User: The target is DhaM, the phosphoryl donor subunit of PEP-dependent dihydroxyacetone kinase 1 from Listeria innocua serovar 6a: MAKPYGVVIISHSKDVAKGVHDIIKEIAPDVSITHAGGTEDGRIGTSFDTVNEAIESNEADKVYTFYDLGSAKMNIETVEEISEKEIILFNAPILEGAYATAAQIQMDEKPEVIAANLKTIEIK

The starting binder is a nanobody: QLQLVESGGGLVQAGGSMRLSCAASRNIDNYIVGWHRQAPGKQRELVAKIYEEYTKYADSVKGRFTISRDNTKNTVYLQMNSLKVEDTAVYYCAAKDVYTGEYYWGQGTQVTVSS

Predicted complex (target, then binder):
Amino acid sequence: MAKPYGVVIISHSKDVAKGVHDIIKEIAPDVSITHAGGTEDGRIGTSFDTVNEAIESNEADKVYTFYDLGSAKMNIETVEEISEKEIILFNAPILEGAYATAAQIQMDEKPEVIAANLKTIEIK
Amino acid sequence: QLQLVESGGGLVQAGGSMRLSCAASRNIDNYIVGWHRQAPGKQRELVAKIYEEYTKYADSVKGRFTISRDNTKNTVYLQMNSLKVEDTAVYYCAAKDVYTGEYYWGQGTQVTVSS
């Protein structure tokens, strides 16, 4: 029932994070997908606390993370240093990366295949 | 450049307690600060680390060791309870700048646990 991997979507915008989540949940209903966007006070940006909450509240112990740009990556990396979870970070386009990954998790694809596919769309 | 000075090590009997301190030369808000240890002939291993109020521990010390910090003193502490002979090592304080990824290390303090 529970998938071994989840997806976490981090954006500078609360609305973008939710929108990406909603699109992906339609094709991956059994995958734990969590999201965070904006700062605690609702401004555009990211914060460590909101990113940590999105990662730690995901049902899976192993999560793929996707972000839009900038300081979101630094916050994810900082959470990775202290989290008990396995955090998998690729610099892939937020929607394309999260969609492809969630679809593959929904289909019980092997993690090495998911990683290989993500690498083909990695942003340089 | 960040400087780290460990203190509090020494000799303690098995089952005893000891607290290590790591004094930083400046504010540590932007650093993940932690303790590593190295026994003779072994590789250095993570013991515990802290960022803000969030902590992580090695499995071998969970429930026995507690990491904490006092930002007013730029100091990180490691409270070690229920010490075992296997905990004998040189304990190093380390800090990682969350923005640059640079690591800074202290000189280490010896902890010896006798049976």

Where do they meet?

Reply: At a mostly helical site, where the target's hydrophobic Phe48, Met74 and Ile82 lie among acidic Asp49, Glu77, Glu81 and Glu84. All structures and outcomes here are computed, not measured. Numbering runs sequentially along each chain, without an antibody scheme.

User: The binder's Tyr51 in CDR2 rests on target Phe48 and Thr78, and its Lys96 in CDR3 forms a salt bridge with target Glu81. What would you anticipate from Tyr51Asp+Lys96Arg?

Reply: A predicted decline, so the start remains the running best. No reliable pose emerges. Trading an aromatic ring for a carboxylate near an acidic surface may hurt, but neither mutation is isolated.

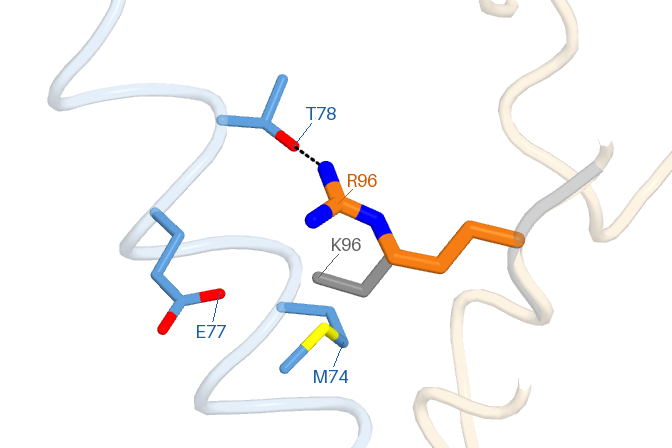
Lys96Arg near target Met74, Glu77 and Thr78, with the old binder overlaid on the new pose (old side chain gray, new orange, target blue). Each close-up shows one of several predicted models, with close polar atoms joined by dashes; the text counts only contacts that most of the models share.

User: In CDR2, binder Lys49 packs against target Glu81, pairs with its charge and hydrogen-bonds to its backbone. Binder Lys56 touches target Ile82 and hydrogen-bonds to Ser83's backbone. What happens with Lys49Arg+Lys56Ser?

Reply: Predicted binding gets weaker. The binder cannot be placed confidently, so disruption of those lysine contacts is only a possible cause.

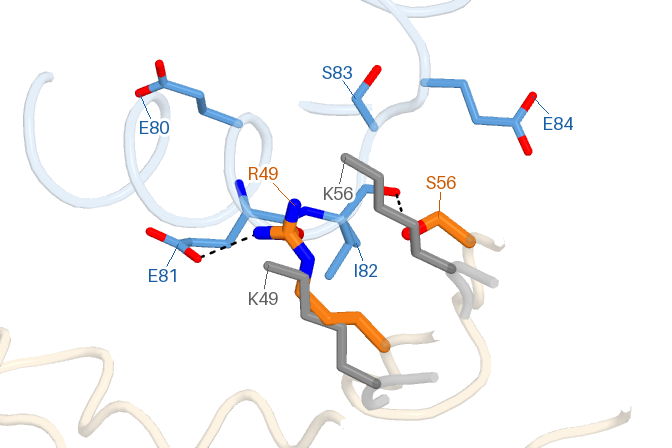
Lys49Arg+Lys56Ser beside target Glu81, Ile82 and Ser83.

User: Binder Ile32 in CDR1 touches target Thr78 and Glu81, and binder Tyr99 in CDR3 touches target Met74. Does Ile32Val+Lys56Leu+Tyr99Pro bring stronger binding than the running best?

Reply: No, predicted binding roughly matches it, and the start stays. Val32 keeps only target Glu81, Leu56 touches Ile82 and Glu84 without the hydrogen bond, and Pro99 still meets Met74. Added packing by binder Tyr51, Lys96 and Val98 may offset the losses.

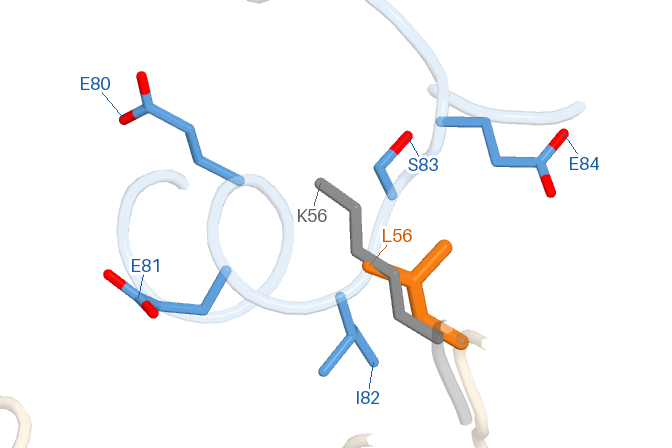
Lys56Leu beside target Ile82, Ser83 and Glu84.

User: Binder Gly101 in CDR3 has no stable target contact. What would you expect from Gly101Lys?

Reply: Essentially no predicted change, so it is not kept. Lys101 forms a salt bridge with target Glu77, and packing around target Ile82 shifts. The cost of pulling charges out of water may cancel the bridge's benefit.

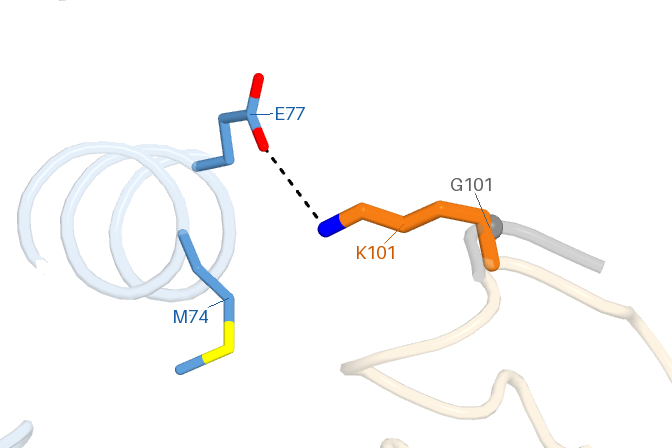
Gly101Lys beside target Met74 and Glu77.

User: Binder Thr55 in CDR2 grazes target Ile82, while Tyr99 lies against target Met74. What happens with Thr55Met+Tyr99Leu?

Reply: Modelled binding weakens, with no trustworthy pose to explain why. Proline is tolerated at binder position 99 in another combination, so the lost ring is not clearly to blame.

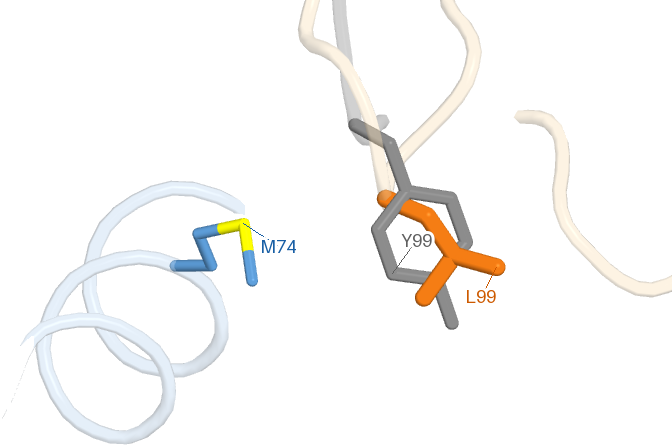
Tyr99Leu beside target Met74.

User: In CDR2, binder Glu53 sits near the like-charged target Asp49. Binder Tyr54 hydrogen-bonds to that aspartate and touches target Phe48 and Ile82. Does Glu53Thr+Tyr54His+Gly101Lys strengthen binding?

Reply: Yes, stronger binding is predicted, and this becomes the running best. Thr53 makes no lasting contact, His54 touches target Phe48 and hydrogen-bonds to Asp49 and Asn52, and Lys101 pairs with target Glu77. Binder Lys49 and Tyr51 also reach target Ile82. Since Gly101Lys alone changes little, the CDR2 mutations probably contribute, perhaps through less repulsion and a better polar fit.

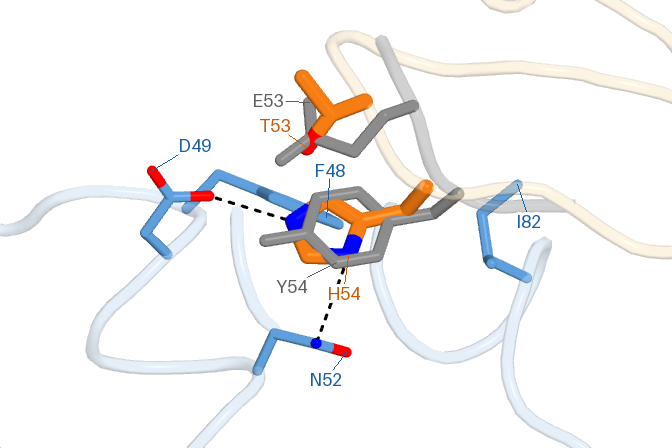
Glu53Thr+Tyr54His beside target Phe48, Asp49, Asn52 and Ile82.

User: Binder Glu52 in CDR2 leans on target Phe48, also close to Asp49's negative charge. What would you anticipate from Glu52Arg?

Reply: Essentially no change in the prediction, so it is set aside. Arg52 only brushes target Phe48. Binder His54 takes over Lys49's contact with target Ile82 but loses its bond to Asp49. These losses may balance any relief from repulsion.

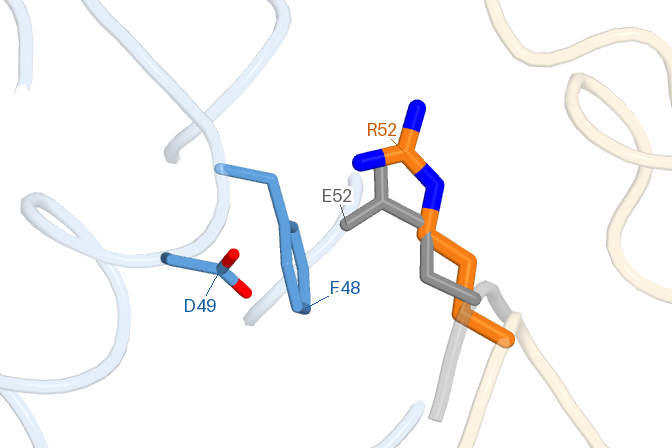
Glu52Arg beside target Phe48 and Asp49.

User: Binder Glu52 and Lys56 touch target Phe48 and Ile82 respectively, while Tyr103 in CDR3 has no regular partner. What happens with Glu52Gln+Lys56Val+Tyr103Glu?

Reply: Predicted binding gets much weaker. The pose is too uncertain to trace the loss to any one mutation.

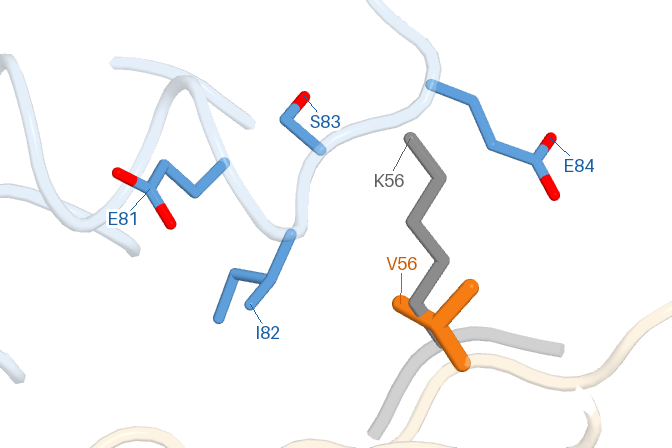
Lys56Val beside target Glu81, Ile82, Ser83 and Glu84.

User: Does Glu52Gln+Thr53Glu+His54Tyr beat the running best? Binder Thr53 is free, Glu52 and His54 touch target Phe48, and His54 bonds to target Asp49 and Asn52.

Reply: No, computed binding weakens sharply, leaving no dependable pose. Restoring Glu53 and Tyr54 plausibly undoes the earlier gain, though Glu52Gln may also hurt.

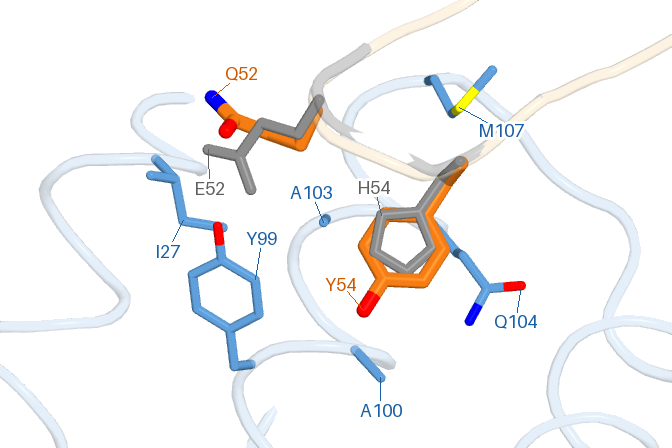
Glu52Gln+His54Tyr near target Ile27, Tyr99, Gln104 and Met107, with the old binder overlaid on the new pose.

User: Binder Lys49 holds target Glu81 and touches Ile82, binder Tyr57 in CDR2 skims target Glu84, and binder Tyr99 meets target Met74. What would you expect from Lys49Gln+Tyr57His+Tyr99Met?

Reply: A predicted decline. Gln49 and Met99 preserve the packing, but the salt bridge and backbone bond to target Glu81 vanish, as does binder His54's bond to target Asp49. His57 has no stable contact. Losing the hold on Glu81 is a likely cause, though not isolated.

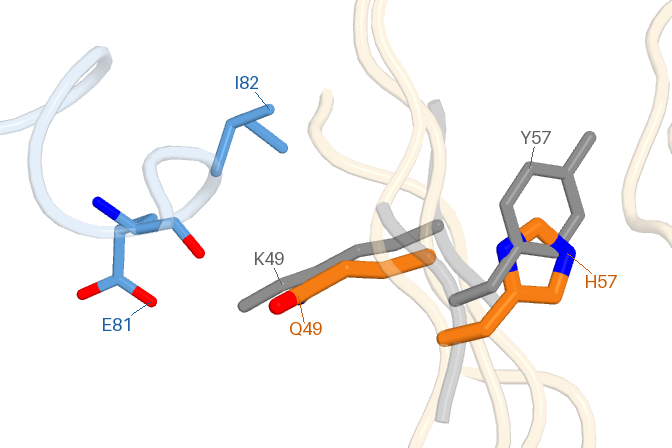
Lys49Gln+Tyr57His beside target Glu81 and Ile82.

User: Binder Asp97 in CDR3 lacks a steady target contact, while Glu52 lies on target Phe48 near Asp49. What happens with Glu52Arg+Asp97Asn?

Reply: Binding is predicted to weaken. Arg52 again only grazes target Phe48, binder His54 loses its bond to target Asp49, and packing around target Ile82 rearranges. Glu52Arg alone is neutral, which implicates Asp97Asn or the pairing. Asn97 has no steady partner, so its effect may be indirect.

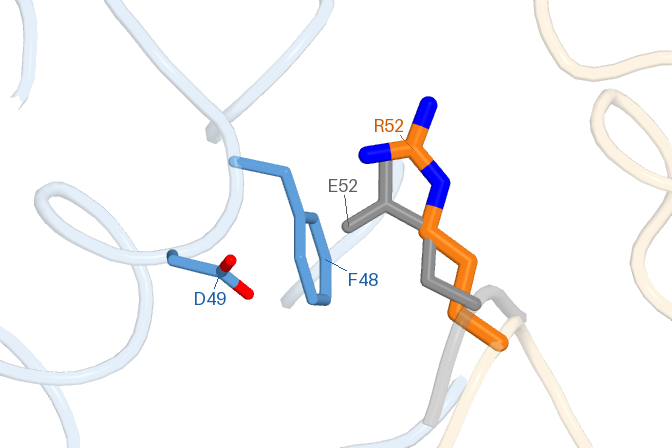
Glu52Arg beside target Phe48 and Asp49.

User: Neither binder Asn30 in CDR1 nor Tyr103 consistently touches the target. Does Asn30Asp+Tyr103Glu bring stronger binding?

Reply: Yes, slightly stronger in the prediction, making this the running best. Neither new residue engages the target steadily, so the contacts do not explain the gain.

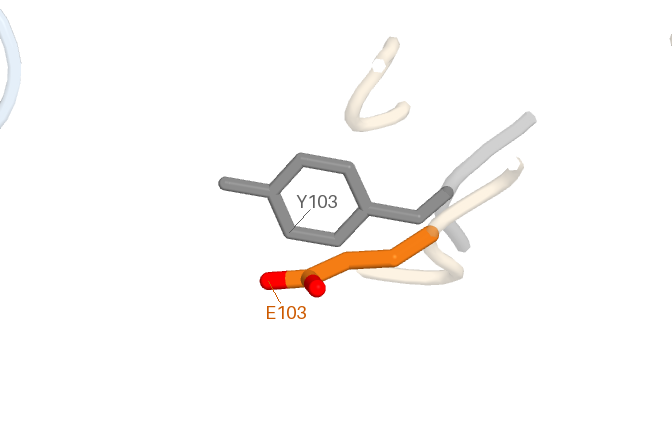
Tyr103Glu, with no target residue close enough to draw.

User: Binder His54 now rests on target Phe48, Lys101 pairs with target Glu77, and binder Glu103 is free. What would you anticipate from His54Tyr+Lys101Gly+Glu103Tyr?

Reply: A large predicted decline, without a credible pose. Glycine cannot form the salt bridge, and tyrosine may fit less well than histidine, but these reversions cannot be weighed separately.

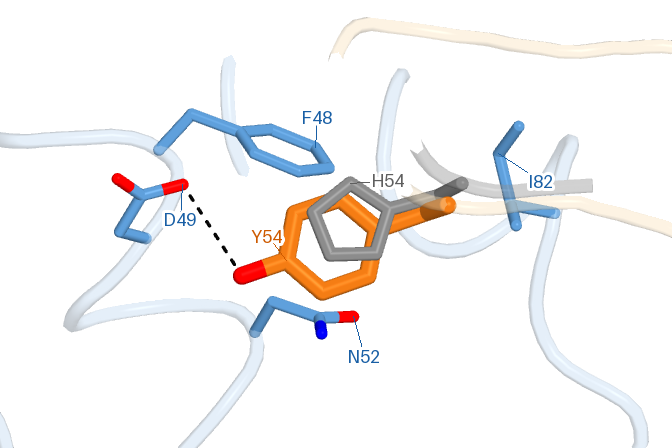
His54Tyr beside target Phe48, Asp49, Asn52 and Ile82.

User: Binder Ile32 touches target Glu81, Lys96 pairs with that glutamate, and binder Glu52 sits near target Asp49. What happens with Ile32Asn+Glu52Tyr+Lys96Asn?

Reply: Modelled binding gets far weaker, and the placement is unreliable. Removing both nonpolar packing and a positive charge from around target Glu81 could be the reason.

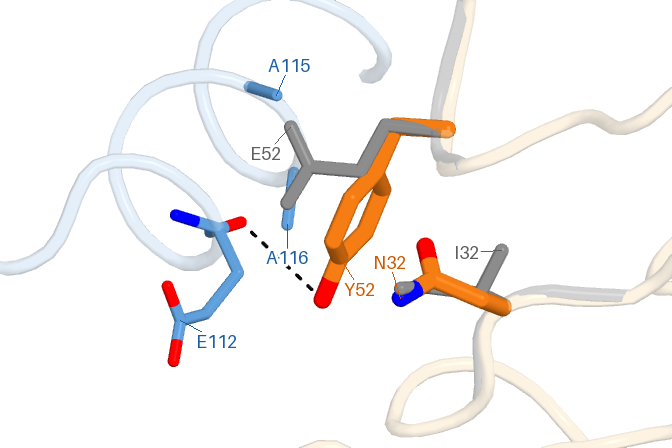
Ile32Asn+Glu52Tyr near target Glu112, Ala115 and Ala116, with the old binder overlaid on the new pose.

User: Binder Ile50 in CDR2 brushes target Ile82, while His54 and Lys96 meet target Phe48 and Glu81. Does Ile50Asn+His54Met+Lys96Arg improve on the running best?

Reply: No, predicted binding weakens greatly, and no clear pose results. Both variants carrying Lys96Arg fare worse, hinting that charge alone is not enough there, but each carries other mutations.

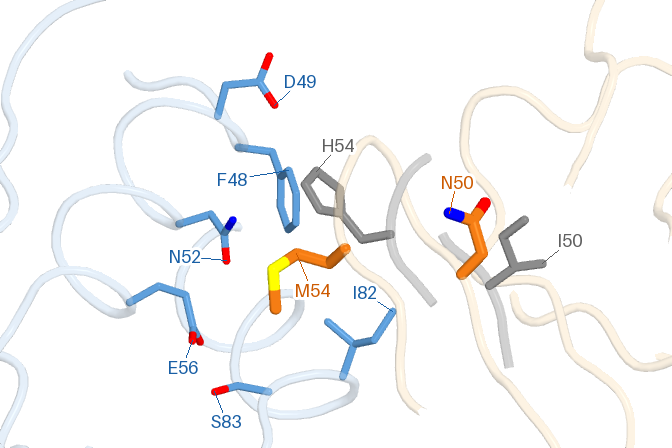
Ile50Asn+His54Met beside target Phe48, Asp49, Asn52 and Ile82.

User: Binder Ile32 sits against target Glu81. What would you expect from Ile32Val alone?

Reply: A slight predicted improvement, which is kept. Val32 retains that contact, and binder Lys96 adds packing on the same glutamate. Binder His54 replaces Tyr51 against target Ile82. The smaller side chain may let its neighbours settle closer.

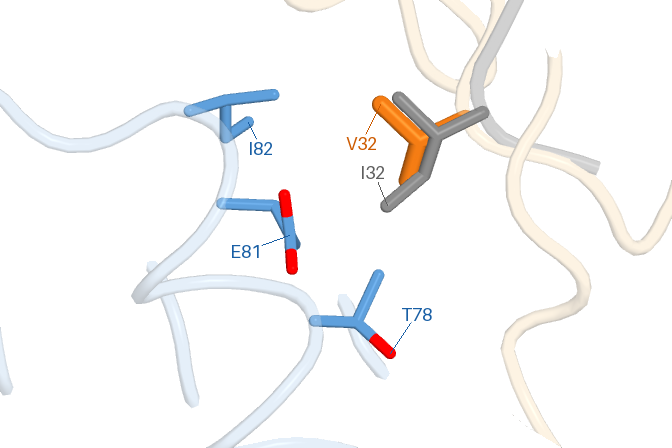
Ile32Val beside target Thr78, Glu81 and Ile82.

User: Which design is best overall?

Reply: The one carrying Asn30Asp+Ile32Val+Glu53Thr+Tyr54His+Gly101Lys+Tyr103Glu: QLQLVESGGGLVQAGGSMRLSCAASRNIDDYVVGWHRQAPGKQRELVAKIYETHTKYADSVKGRFTISRDNTKNTVYLQMNSLKVEDTAVYYCAAKDVYTKEEYWGQGTQVTVSS

Its predicted binding is far better than the start's, with moderate confidence in the interface.

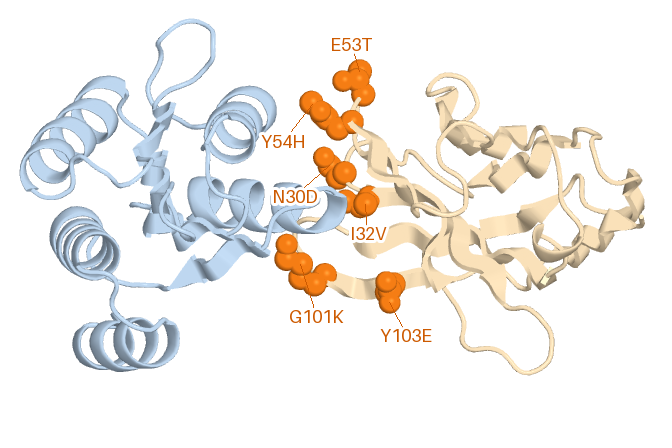
The final complex, with the target pale blue, the binder pale orange and side chains that differ from the start as orange spheres.

User: What does this target want from a binder?

Reply: The predictions favor surrounding target Glu81 with binder Lys49, Lys96 and a small nonpolar residue at 32. They also favor covering the hydrophobic patches: binder Tyr51 and His54 on target Phe48, His54 and Lys56 on target Ile82, and binder Val98 and Tyr99 on target Met74. Near target Asp49, neutral Thr53 and hydrogen-bonding His54 on the binder are favored together, alongside Lys101 facing target Glu77.

They argue against replacing binder Lys49, Tyr51, His54 or Lys96, although that evidence comes from combined mutations. Simply adding positive charge is not enough: neither Gly101Lys nor Glu52Arg improves predicted binding alone, while acidic residues outside the contacts, at binder positions 30 and 103, help slightly as a pair.